Substitutions in a minibinder against lysine decarboxylase 2

The target was bacterial constitutive lysine decarboxylase 2.

Target sequence: MIRQHQLPQLMLSAFDVLPEMKMTPHHAWQRQIKGEVETIELENLVGRISANMILPYPPGVPLLMPGEMITEESRAVLDFLLMLCSIGRHYPGFETDIHGAKRDEDGVYRVRVLKNDERLAR

Starting binder sequence: QEIEELKKKGKERYPYYKDFAKEFSKVIPEDDEDYEYVMEFRGMDAEEFLEQLKILFKILKELQ

This is the structural model for those sequences.
């Protein structure tokens, strides 16, 4: 659980545990080319394999690479991303652009993930 | 100090993401909307990476 007054600590926590590498960026891209992707709300990312590099600007560095999966152990990465989305909405002078995620008309950020593979679902 | 902790964590993370960016740059098309950001990060050395993290961290401290 994260509070607004803990913003710098959330950033530190996002680098505590690496997301799990499920496949290389090359393999993830091959899945994406085959159309084996779906769009989900960013908040539901835990347990799904990202199809894209997710790069908030600022700082212009990636937080999640194609083929990586955020787990409960690395949830702080997602919490940090969600905090960045929230800051941009509540602080108009602070511009946050999250590449790899798209803010839809309803104001919700969505990301592309690989479809679940029944052979690997476990 | 918090900045030093951030730098330590960033140094540990950088090689993983540099390797991933190299692999992704081989497959991402030039007309993909993220192409320039992949190439920009691929061209970033460790010191630049850490400086970008420090800049964001300081901004978050000011918003706190």
């Amino acid at each position: 659980m994260i509070r607004q007054h803990q913003l710098p600590q959330l950033m530190l926590s996002a680098f505590d545990v690496l997301p799990e590498m499920k496949m290389t960026p090359h393999h993830a891209w091959q899945r994406q080319i085959k159309g084996e992707v779906e769009t989900i709300e960013l908040e539901n990312l835990v347990g799904r394999i990202s199809a894209n590099m997710i790069l908030p600007y600022p700082p212009g560095v990636p937080l999640l690479m194609p083929g990586e999966m955020i787990t409960e152990e690395s949830r702080a990465v997602l919490d940090f991303l969600l905090m960045l989305c929230s800051i941009g909405r509540h602080y108009p002078g602070f511009e946050t652009d999250i590449h790899g995620a798209k803010r839809d008309e309803d104001g919700v950020y969505r990301v592309r993930v690989l479809k679940n593979d029944e052979r690997l679902a476990r | 100090q918090e900045i030093e902790e951030l730098k330590k964590k960033g140094k540990e993370r950088y090689p993983y993401y540099k390797d991933f960016a190299k692999e992704f740059s081989k497959v991402i098309p030039e007309d993909d909307e993220d192409y320039e950001y992949v190439m920009e990060f691929r061209g970033m050395d460790a010191e630049e990476f850490l400086e970008q993290l420090k800049i964001l961290f300081k901004i978050l401290k000011e918003l706190q």

Every structure and outcome here was computed rather than measured, with each effect judged by scoring a predicted interface.

The first variant combined E5I, Y17M and A21M. Binder E5 lay against target L12, near the like charge of target D16. Y17 contacted target P62 and M65 and hydrogen-bonded to the target L63 backbone, while A21 grazed target M65. The variant ranked about level with the starting design, which remained the incumbent. M17 lost the hydrogen bond and I5 only brushed target L12, but M21 reached target M53, P62 and M65, so gains and losses may have cancelled.

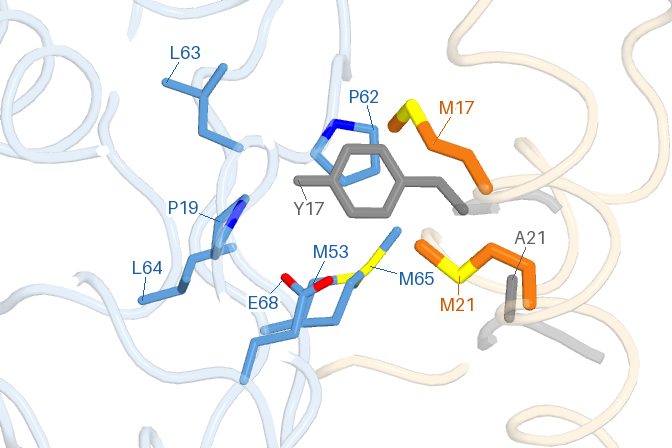
Y17M and A21M near target M53, P62, L63 and M65, with old side chains gray, new ones orange and target residues blue. Only one of the repeated predictions is pictured each time, with dashes for its possible hydrogen bonds; the text goes by what most predictions agree on, which may be fewer bonds.

L56T replaced a leucine in the binder's third helix that touched target M11, P58, P59 and F80. This variant ranked higher and became the incumbent. Threonine kept all those partners except F80, and binder Y17 gained a hydrogen bond to target E68. The smaller side chain may have let the binder settle more favorably.

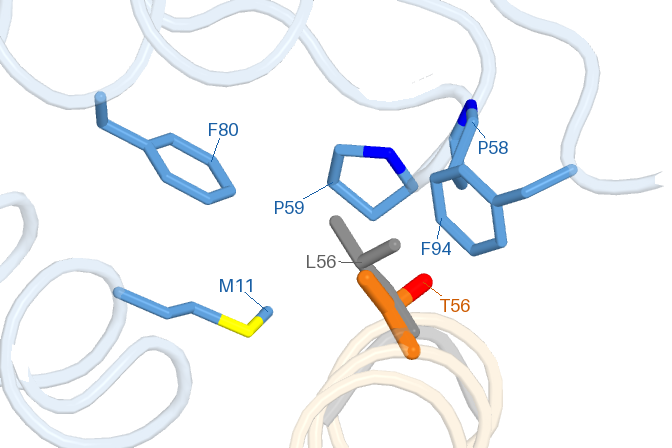
L56T among target M11, P58, P59 and F80.

Next came E23D, F24Y and Y37Q. In the binder's first helix, E23 touched target P25 and F24 touched target P25 and P66; in the second, Y37 rested on target H99. The result was a better predicted binder, and all three substitutions were carried forward. D23 hydrogen-bonded to the target H26 backbone, Y24 added contact with target W29, and Q37 met target L55 while hydrogen-bonding to target Y57 and H99. The added polar pairing probably helped, although no substitution could be credited alone.

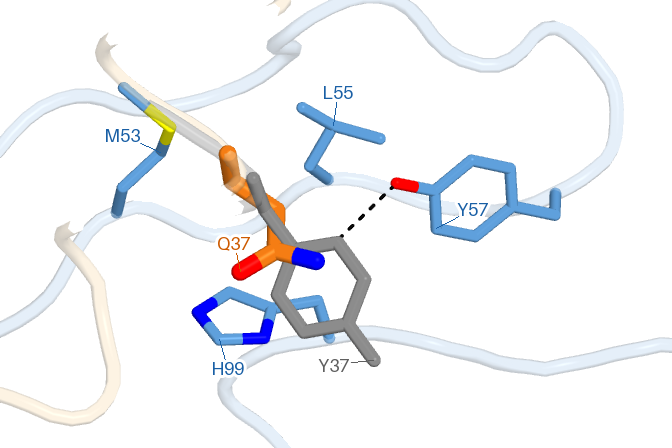
Y37Q beside target L55, Y57 and H99.

Q1S and F20L changed the binder's first residue, which had no lasting target contact, and a first-helix ring lying against target M21, P25, M65 and E68. The pair was superior by the score and gave the new incumbent. S1 remained free, and L20 touched only target P25 and M65, while binder Y16 gained target E68 and binder Y24 gained target M65. Leucine may have left these neighboring tyrosines more room to approach.

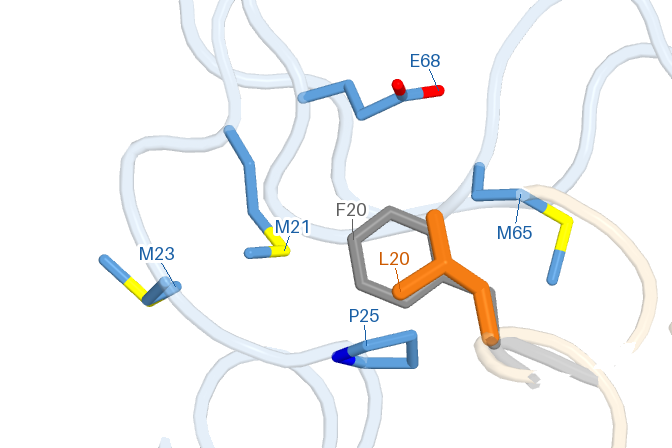
F20L near target M21, P25, M65 and E68.

Another variant carried L6E, R13M and I59W. Binder L6 sat against target M11 and L12, R13 lay along target F15 and L18 with a hydrogen bond to the target A14 backbone, and I59 touched target F94. It ranked far lower, and the binder could not be reliably placed on the target. A charge at a hydrophobic contact, a lost hydrogen bond or an oversized ring could each have contributed.

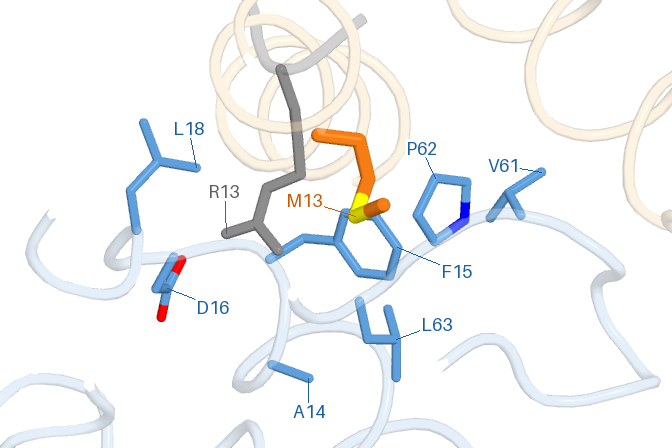
R13M overlaid on the incumbent's pose, near target A14, F15 and L18.

F49Y added a hydroxyl to a third-helix ring that touched target V61. The variant was predicted to bind far worse. Y49 kept that contact and added target F15, but binder D34 lost target N52 and M53, and binder Q37 lost its hydrogen bond to target Y57. Accommodating the hydroxyl may, in this sequence context, have disturbed the second helix.

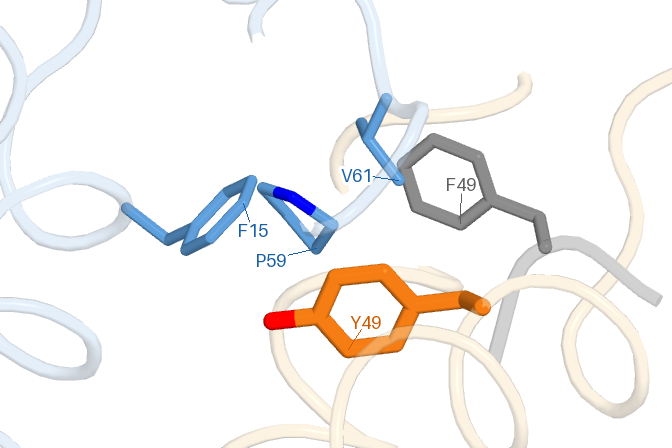
F49Y beside target F15, P59 and V61.

I3L altered a first-helix residue with no persistent target contact. The ranking was essentially unchanged, and the incumbent stayed. Leucine also remained off the interface, which probably explains why exchanging these similar side chains mattered little.

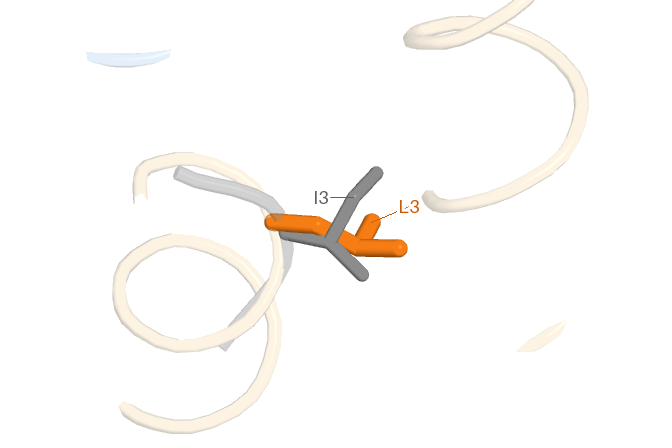
I3L, with no target residue close enough to be drawn.

R13V was paired with Q52K. Binder R13 touched target F15 and L18 and bonded to the target A14 backbone, while Q52, in the third helix, touched target P59. The variant was neither superior nor inferior by the score and was not kept. V13 retained both hydrophobic partners without the hydrogen bond, and K52 shifted to target V61. The arginine's bond therefore appeared dispensable in this setting.

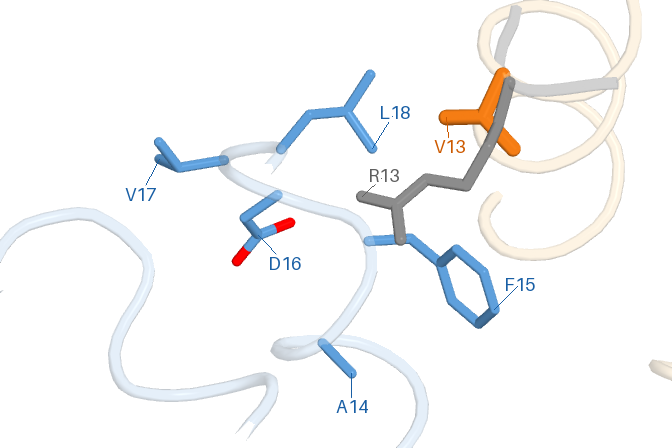
R13V near target A14, F15 and L18.

K9A, Y17H and F49Y were then made together. Binder K9 touched target F15, formed a salt bridge with target D16 and bonded to the target L12 backbone. Y17 lay on target P62 and M65 and hydrogen-bonded to target L63 and E68, while F49 touched target V61. Predicted binding was about the same, so the incumbent stood. A9 kept only target F15, H17 kept contact with target L63 and M65 and the E68 bond, and Y49 stayed on target V61. The large penalty of F49Y alone did not recur, and neither did its second-helix losses, suggesting that its cost depended on the surrounding residues.

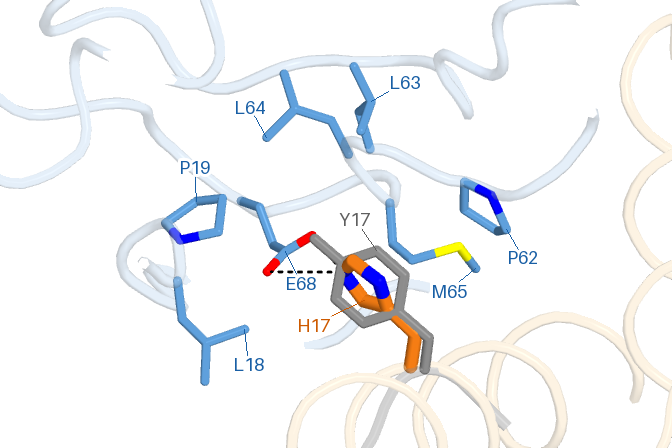
Y17H among target P62, L63, M65 and E68.

Q52I, F57V and K61F all fell in the binder's third helix, where Q52 touched target P59, F57 spanned target P8, M11 and L12, and K61 touched target P8. This was a poorer predicted binder. I52 and F61 preserved their positions' contacts, whereas V57 reached only target M11. Reduced coverage of the target helix was a plausible cause, though F57V was not tested alone.

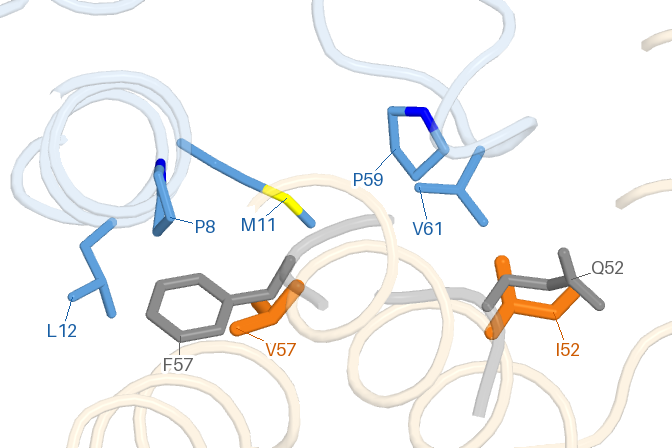
F57V and Q52I near target P8, M11, L12 and P59.

R13V and Y17H together replaced two first-helix hydrogen-bond donors, R13 bonded to target A14 and Y17 to target L63 and E68. The combination ranked far lower. V13 touched only target F15, and H17 only target P62, to whose backbone it bonded. Each substitution had been tolerated in other company, so the two original residues may have compensated for one another in holding this helix in place.

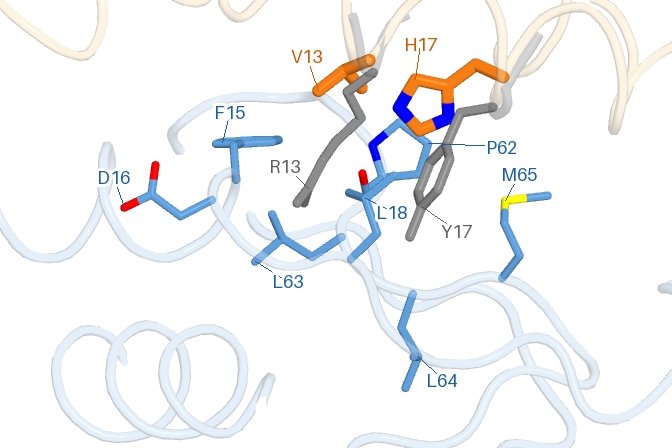
Y17H and R13V near target F15, L18, P62 and L63.

L20P and F41P replaced the leucine lying on target P25 and M65 and a second-helix ring lying on target P62. The variant was far inferior by the score, and no dependable arrangement of the complex emerged. Proline lacks the backbone amide hydrogen that helices use, so the substitutions may have damaged the binder's fold as well as its contacts.

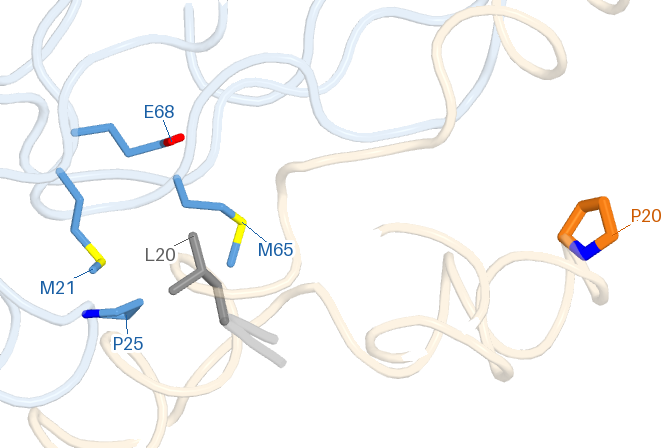
L20P overlaid on the incumbent's pose, near target P25 and M65.

A further variant combined V27I, F41L and F49Y. Binder V27, late in the first helix, touched target H26 and W29, while F41 and F49 touched target P62 and V61 respectively. It was a much poorer predicted binder. I27 kept both partners, but L41 and Y49 made no sustained target contact, and binder Y17 lost its bond to target E68. Loosening around target V61 and P62 seemed the likelier cause, although the substitutions' effects could not be separated.

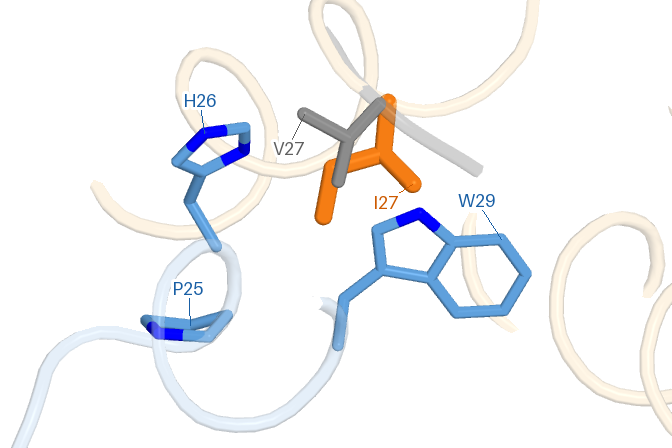
V27I beside target P25, H26 and W29.

R13F put an aromatic ring in place of the arginine that touched target F15 and L18 and bonded to target A14. It ranked lower. F13 kept the hydrophobic contacts without the bond, while binder Y24 and D34 lost contacts elsewhere. Since valine had given up the same bond harmlessly alongside Q52K, the ring's rigid bulk was the more likely problem.

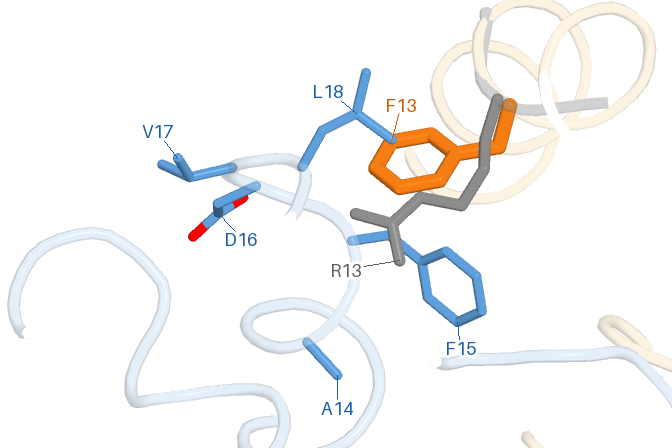
R13F near target A14, F15 and L18.

S25L and K61V changed a first-helix serine with no regular target partner and the lysine resting on target P8. The variant ranked about equal to the incumbent and was not adopted. L25 stayed off the interface and V61 still touched target P8, suggesting that this contact needed no charge.

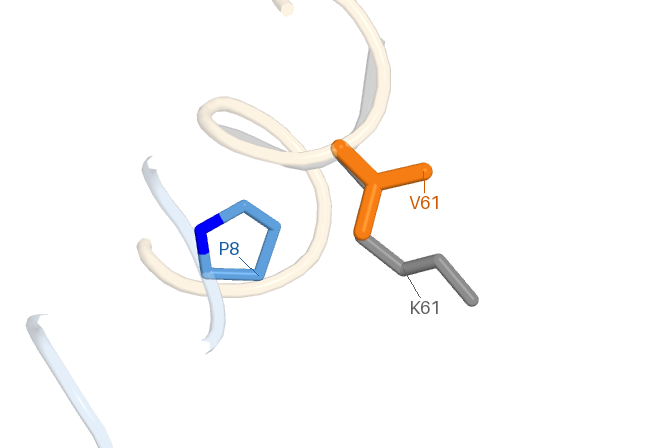
K61V beside target P8.

F41R exchanged the binder ring lying on target P62 for arginine. The variant was predicted to bind far worse, and its position on the target was uncertain. A flexible, charged side chain was probably a poor replacement for a flat hydrophobic face against proline, although an effect on the binder's own packing was also possible.

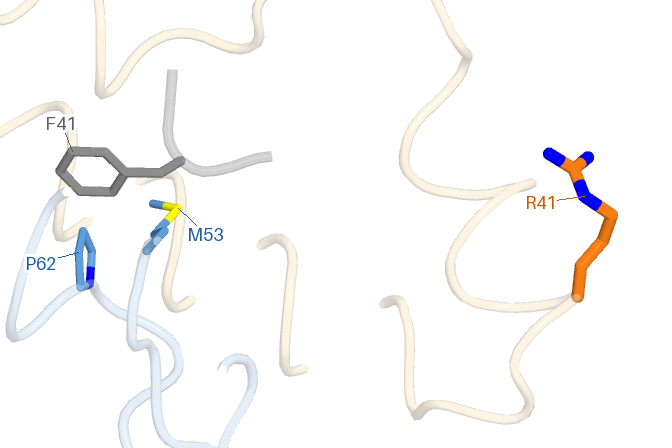
F41R overlaid on the incumbent's pose, near target M53 and P62.

The best design overall was the fourth variant, carrying Q1S, F20L, E23D, F24Y, Y37Q and L56T. It ranked far higher than the starting design, and its interface was predicted with confidence.

Final binder sequence: SEIEELKKKGKERYPYYKDLAKDYSKVIPEDDEDYEQVMEFRGMDAEEFLEQLKITFKILKELQ

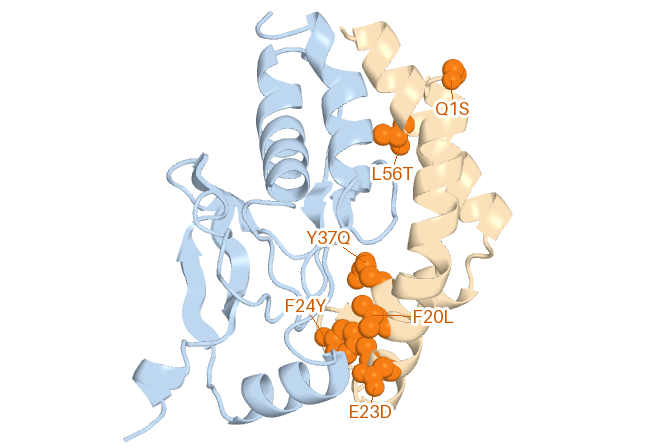
The final complex, with the target pale blue, the binder pale orange and side chains that differ from the start as orange spheres.

The predictions favored broad hydrophobic coverage of this target: binder L6, F57 and L60 on the target helix bearing P8, M11 and L12, and phenylalanines at binder positions 41 and 49 against target P62 and V61. Smaller side chains suited position 56, where threonine alone improved the ranking, and apparently position 20, which took leucine. Around these contacts, the favored design offered hydrogen bonds from Y17 to target L63 and E68, from D23 to target H26 and from Q37 to target Y57 and H99, with Y24 against target P25 and W29. Binder positions 3, 25 and 61 tolerated change.

The predictions disfavored arginine at binder position 41, phenylalanine at 13, tyrosine at 49 in most settings, and the pairing of R13V with Y17H. Less directly, through combined variants, they also argued against a charge at position 6, a small side chain at 57 and prolines within the helices.